The target is a DUF982 domain-containing protein from Rhizobium.

Target sequence: MARQWWNQPITIECRQVGRYVTINSTERAFHYMLQEWVGEETGEIFEAAKQALLDAREGNVSVDDARSAFLAAAQEAGIFFFKPS

Starting minibinder: GIIRILRRKARDLRRLLRRVRRRLRRRGLSRRQRRQLDSIEGLIEDALDYIYEVIDEIEPGNFDPELRGFAAEFARAQLRNISRKFRRFLRRNP

Every structure and binding change below is a computed prediction, not a measurement.

## Design 1: L43M/Y50M

On the binder's second helix, Leu43 rests against target Tyr20 and Phe82, and Tyr50 against target Thr22 and Asn24. Should L43M/Y50M be avoided?

Result: Yes, predicted binding drops sharply, and the starting design remains the current lead. The variant has no reliable placement on the target. Flexible methionines may fit less snugly, though this pair cannot separate the two effects.

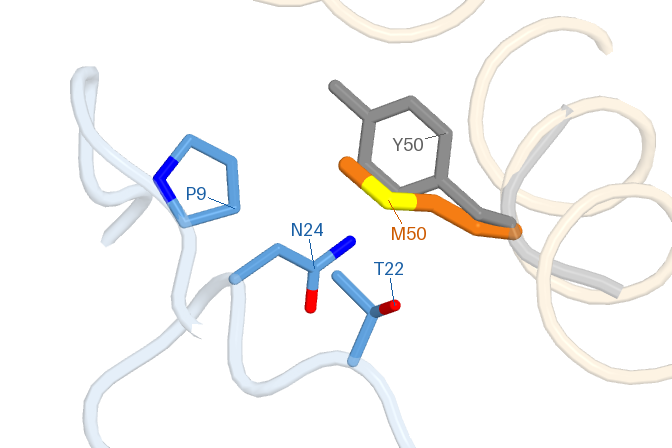
Y50M overlaid on the earlier pose near target Pro9, Thr22 and Asn24, with the old side chain gray, the new one orange and target residues blue. The close-ups each come from a single predicted structure, whose polar contacts are dashed; the text follows the consensus of the predictions, so the two can differ.

## Design 2: Y50S/E57Y

Along that helix from Tyr50, binder Glu57 lies against target Trp5. Would Y50S/E57Y count as affinity maturation?

Result: No, it badly erodes predicted affinity, leaving no dependable pose. Serine keeps a hydroxyl but probably cannot cover the surface that the tyrosine ring does.

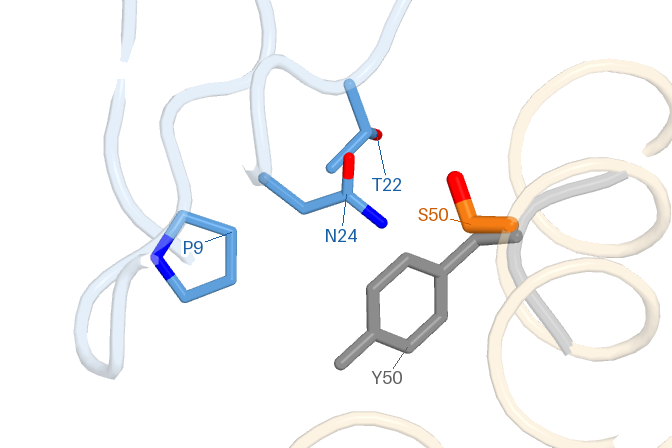
Y50S overlaid on the earlier pose, beside target Pro9, Thr22 and Asn24.

## Design 3: E57Y/F63V

Binder Glu57 shares target Trp5 with Phe63, in the binder loop after the second helix. Is E57Y/F63V a gain or a loss?

Result: Seemingly neither; the prediction is a wash, and the current lead stays. The binder sits differently, with Tyr57 grazing target Met1 and Val63 making no lasting contact. This hints that Y50S is the larger problem in design 2, although the changed pose clouds the comparison.

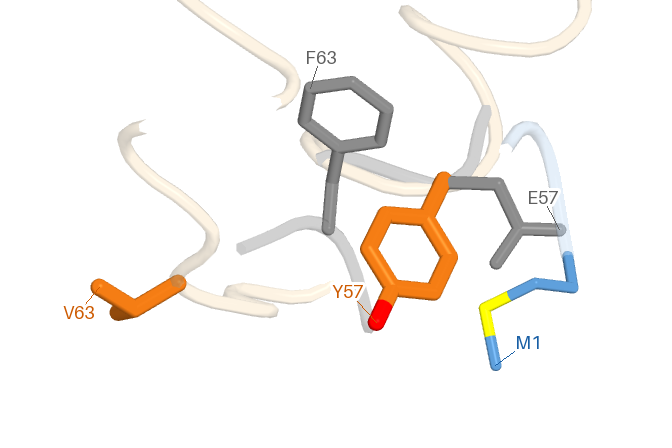
E57Y/F63V near target Met1, with the old binder overlaid on the new pose.

## Design 4: E53Q

Glu53, on the binder's second helix, forms salt bridges with target Arg3 and Arg28, hydrogen-bonds to Asn24, and leans on Arg3 and Trp5. How does E53Q fare against the current lead?

Result: It is predicted to fare worse, and its placement is uncertain. Glutamine is similar in size but neutral, which points to the negative charge as the useful feature beside two arginines.

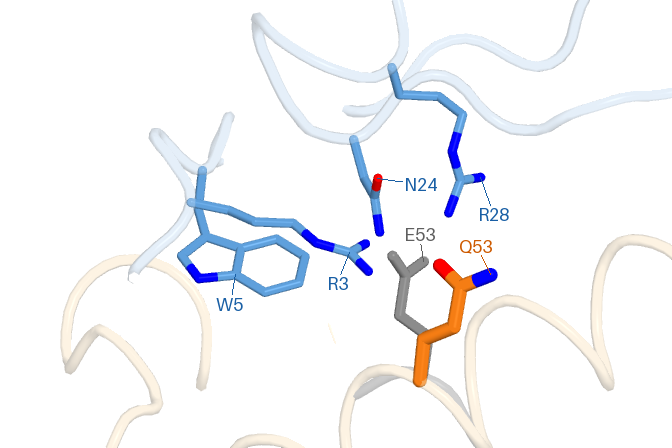
E53Q overlaid on the earlier pose, among target Arg3, Trp5, Asn24 and Arg28.

## Design 5: S39V

Earlier in the same helix, binder Ser39 hydrogen-bonds to target Tyr20. Is S39V an upgrade?

Result: No, it is a predicted downgrade, without a trustworthy pose. Valine has no hydroxyl to make that bond, and its branched shape may also suit the helix poorly.

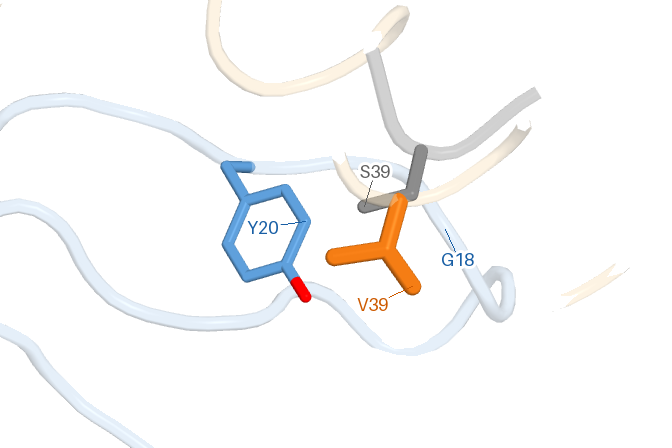
S39V beside target Gly18 and Tyr20.

## Design 6: E53T/F70L

Binder Glu53 pairs with the two target arginines, while Phe70, on the binder's third helix, contacts target Asn7. Would dropping E53T/F70L mean missing a better binder?

Result: No, drop it; computed binding declines steeply, and no clear pose emerges. Threonine removes the charge and leucine the aromatic face, so either or both could be responsible.

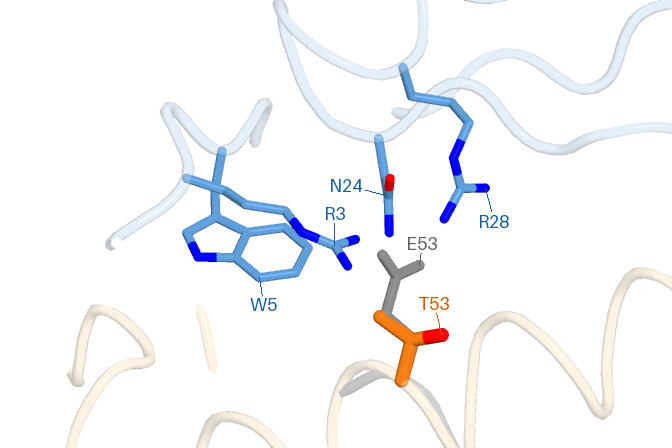
E53T overlaid on the earlier pose, among target Arg3, Trp5, Asn24 and Arg28.

## Design 7: L43A

Binder Leu43 sits against the rings of target Tyr20 and Phe82. Should L43A be avoided?

Result: Yes, predicted binding falls a long way, and the binder cannot be placed with confidence. Alanine suits helices, so the likelier cause is a side chain too short to reach this hydrophobic patch.

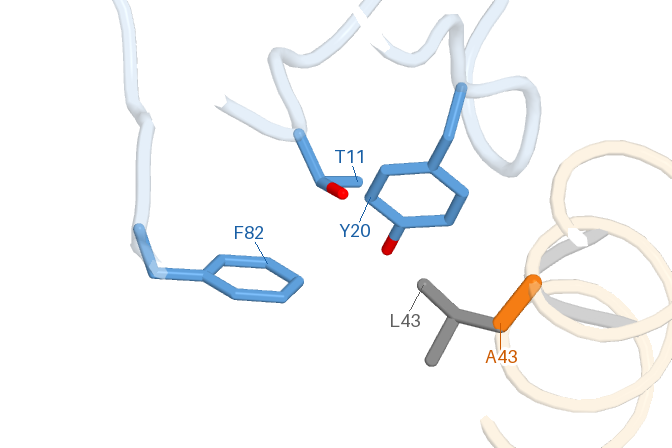
L43A overlaid on the earlier pose, near target Thr11, Tyr20 and Phe82.

## Design 8: E57P

Binder Glu57 touches target Trp5 from late in the second helix. Would E57P mature affinity?

Result: No, modelled affinity erodes severely, with no settled pose. Tyrosine is tolerated here in design 3, alongside F63V, so the trouble probably lies in the backbone: proline lacks the amide hydrogen that a helix needs.

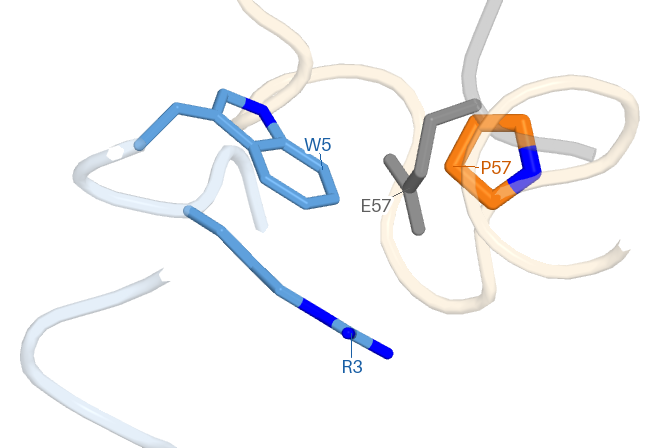
E57P overlaid on the earlier pose, near target Arg3 and Trp5.

## Design 9: F74W

From the binder's third helix, Phe74 nestles among target Pro9, Thr22 and Pro84. Is F74W a gain or a loss?

Result: Seemingly a large loss in predicted binding, with no convincing placement. Tryptophan is still aromatic, but its double ring may be too bulky for this space.

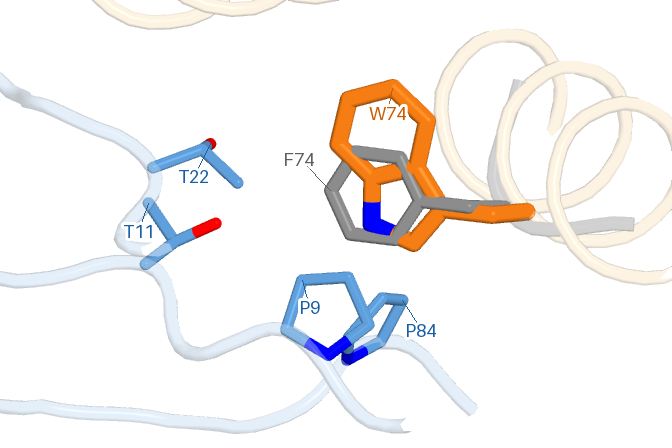
F74W overlaid on the earlier pose, among target Pro9, Thr11, Thr22 and Pro84.

## Design 10: E53R/A77L

Binder Glu53 bridges target Arg3 and Arg28, while Ala77, on the binder's third helix, only brushes target Pro84 and Ser85. How does E53R/A77L compare with the current lead?

Result: It fares worse in the prediction, and its contacts are unresolved. Arginine at 53 plausibly repels the target's arginines, but the leucine's contribution, helpful or harmful, is unknown.

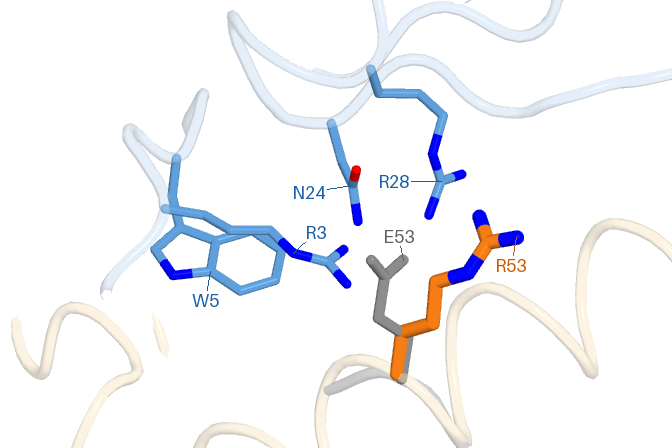
E53R overlaid on the earlier pose, among target Arg3, Trp5, Asn24 and Arg28.

## Design 11: D64P

Asp64, in the loop joining the binder's second and third helices, hardly reaches target Trp5. Is D64P an upgrade?

Result: Yes, it is a large predicted upgrade and becomes the current lead. Pro64 settles against Trp5, although binder Asn62 loses its backbone hydrogen bond to that residue in this model. Proline's ring often sits well on aromatic faces, and it may also stiffen the loop in a useful shape.

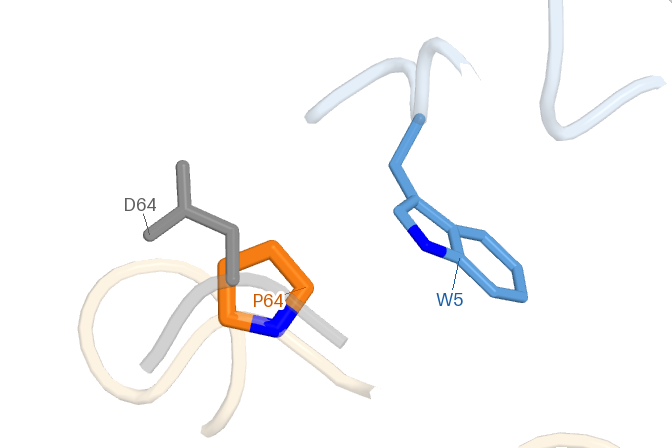
D64P beside target Trp5.

## Design 12: N81Y

Asn81, on the binder's third helix, has no consistent contact with the target. Would leaving out N81Y mean missing a better binder?

Result: Yes, keep it; it is predicted to bind better and joins D64P in the current lead. Tyr81 reaches target Phe82, while binder Ala77 and Gln78 now press against target Pro84. The larger aromatic side chain appears to extend the interface.

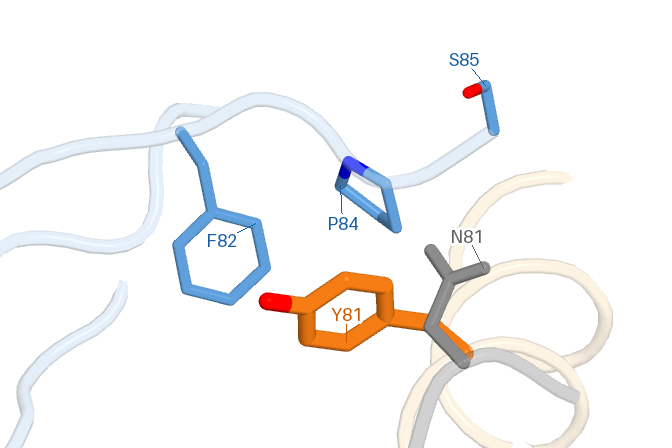
N81Y near target Phe82, Pro84 and Ser85.

## Design 13: L43R/N62I

In the current lead, Leu43 contacts target Tyr20 and Phe82, and the binder loop's Asn62 again shows its backbone hydrogen bond to target Trp5. Should L43R/N62I be avoided?

Result: Yes, expected binding plunges, and no reliable pose remains. Putting a charge into a hydrophobic contact is a plausible cause, though N62I may contribute too.

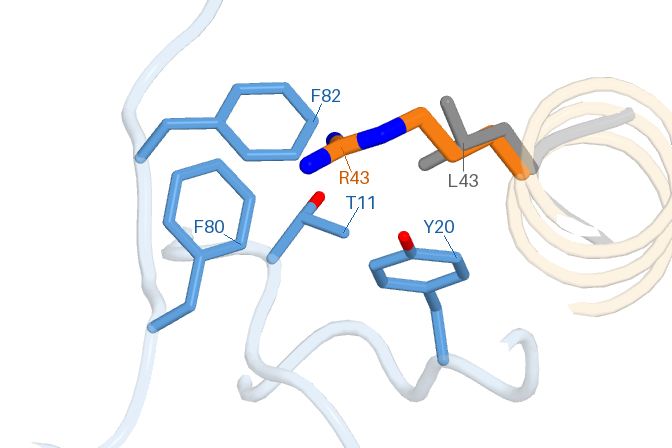
L43R overlaid on the earlier pose, near target Thr11, Tyr20, Phe80 and Phe82.

## Design 14: Y50M

Binder Tyr50 now lies across target Pro9, Thr22 and Asn24. Would Y50M alone be an affinity-maturing mutation?

Result: No, predicted affinity is far weaker, and the placement is uncertain. This half of design 1 is therefore damaging by itself. Together with the serine variant, it suggests that this surface favors a broad, rigid ring.

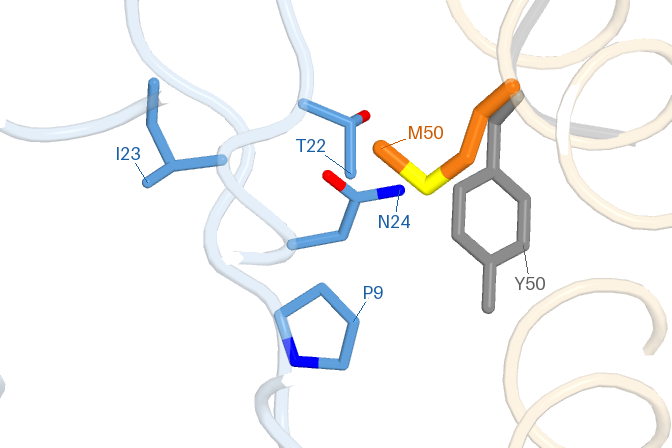
Y50M overlaid on the earlier pose, near target Pro9, Thr22, Ile23 and Asn24.

## Design 15: D38R

Asp38, on the binder's second helix, just skims target Gly18. Is D38R a gain or a loss?

Result: Seemingly neither; computed binding is about the same, so the current lead keeps Asp38. Arg38 makes the same glancing contact, and the position is probably too peripheral for its charge to matter much.

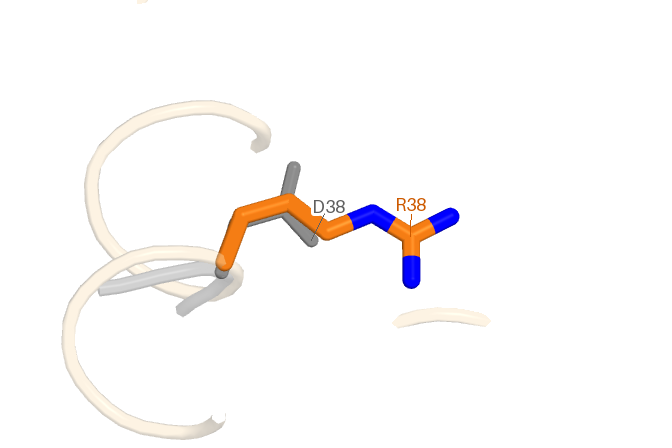
D38R, with no target residue close enough to draw.

## Design 16: L43V

Binder Leu43 still meets target Tyr20 and Phe82. How does L43V fare against the current lead?

Result: It is predicted to fare far worse. Val43 touches both rings too, so the contacts alone do not explain the drop. Valine is shorter and less comfortable in a helix, and the alanine result suggests that reach matters.

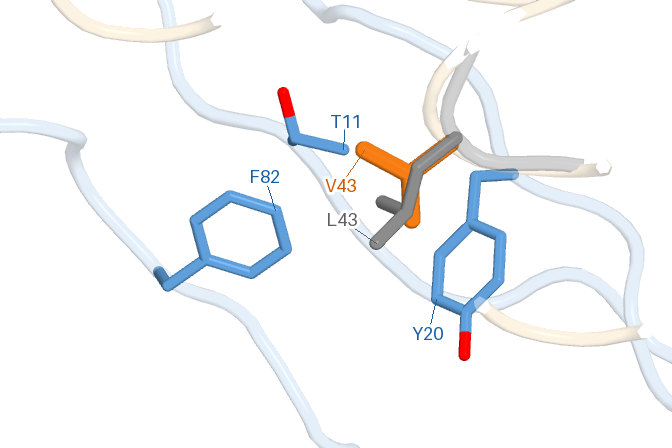
L43V near target Thr11, Tyr20 and Phe82.

## Design 17: F74V

Binder Phe74 spans target Pro9, Thr22 and Pro84. Is F74V an upgrade?

Result: No, it is a major predicted downgrade. Val74 keeps both prolines but loses Thr22, and binder Gln78 shifts its hydrogen bond from target Thr11 to Thr22. With tryptophan also disfavored, the site seems sized for phenylalanine.

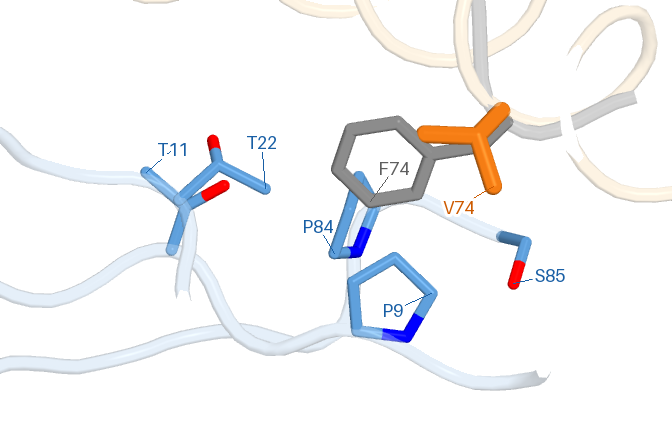
F74V among target Pro9, Thr11, Thr22, Pro84 and Ser85.

## Design 18: K9I/P60A

Neither Lys9, on the binder's first helix, nor Pro60, at the end of its second, stays in contact with the target. Would skipping K9I/P60A mean missing a better binder?

Result: Yes, keep it; modelled binding improves, and both mutations enter the current lead. Neither new residue makes a steady target contact. Elsewhere, binder Phe74 gains target Ile10 and Phe82, while binder Leu43 loses Phe82. Binder Gln78 adds a hydrogen bond to target Thr22 and gives up its packing against Pro84. The benefit looks indirect, perhaps from a more regular helix or altered internal packing, and neither mutation can be credited alone.

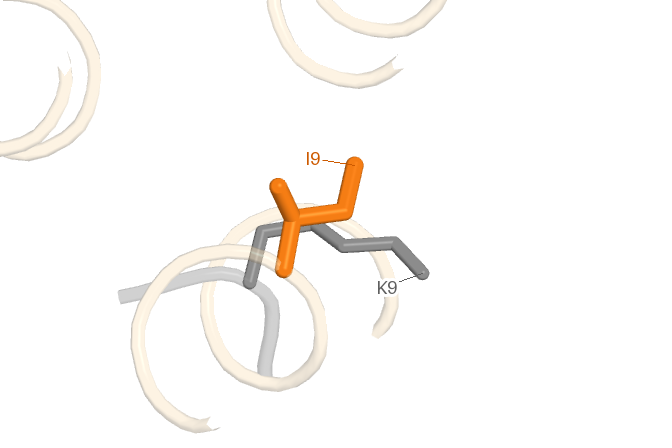
K9I, with no target residue near enough to show.

## Design 19: Y81V

Binder Tyr81 now rests against both Phe80 and Phe82 of the target. Should Y81V be avoided?

Result: Yes, predicted binding drops, so Tyr81 stays. Val81 has no lasting target contact, and binder Phe74 loses target Ile10 and Phe82. Like the original asparagine, valine is probably too short to reach the aromatic pair.

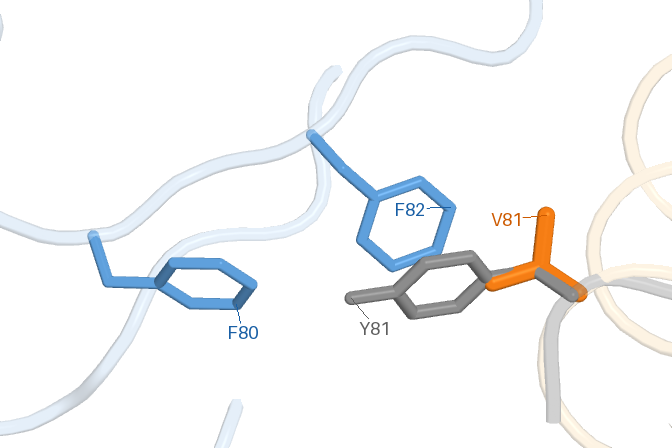
Y81V beside target Phe80 and Phe82.

## What the predictions favor

The best design overall is design 18, carrying K9I/P60A/D64P/N81Y. It is predicted to bind far better than the start, with a confidently modelled interface.

Final sequence: GIIRILRRIARDLRRLLRRVRRRLRRRGLSRRQRRQLDSIEGLIEDALDYIYEVIDEIEAGNFPPELRGFAAEFARAQLRYISRKFRRFLRRNP

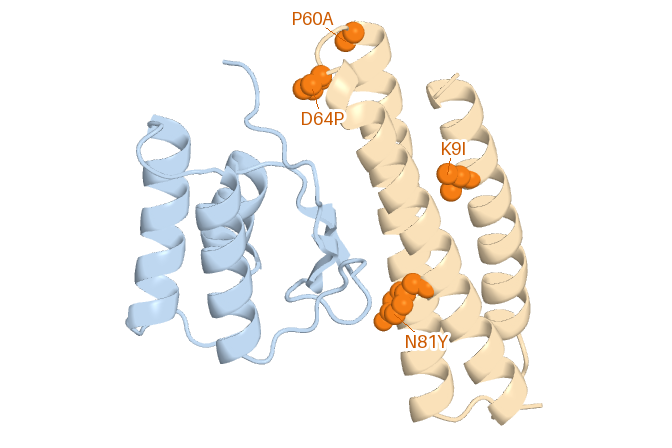
The final complex, with the target pale blue, the binder pale orange and side chains that differ from the start as orange spheres.

The predictions favor closely fitted hydrophobic and aromatic side chains on the binder's second and third helices. That means Leu43 against target Tyr20, Tyr50 across target Pro9, Thr22 and Asn24, and Phe74 among target Pro9, Ile10, Thr22, Phe82 and Pro84. At the two ends of this surface, they reward a loop proline at binder position 64 against target Trp5, and a tyrosine at 81 reaching target Phe80 and Phe82.

Among polar contacts, they favor a negative charge at binder position 53, facing target Arg3 and Arg28, and a small hydroxyl at 39 for target Tyr20. Binder Asp46 and Gln78 also hydrogen-bond to target Thr22, though no design tests them. Away from the interface, binder Ile9 and Ala60 are favored as a pair.

The binder changes that the predictions discourage are shortening Leu43, removing the ring at 50 or 81, making Phe74 larger or smaller, losing the charge at 53 or the hydroxyl at 39, and putting proline into the helix at 57.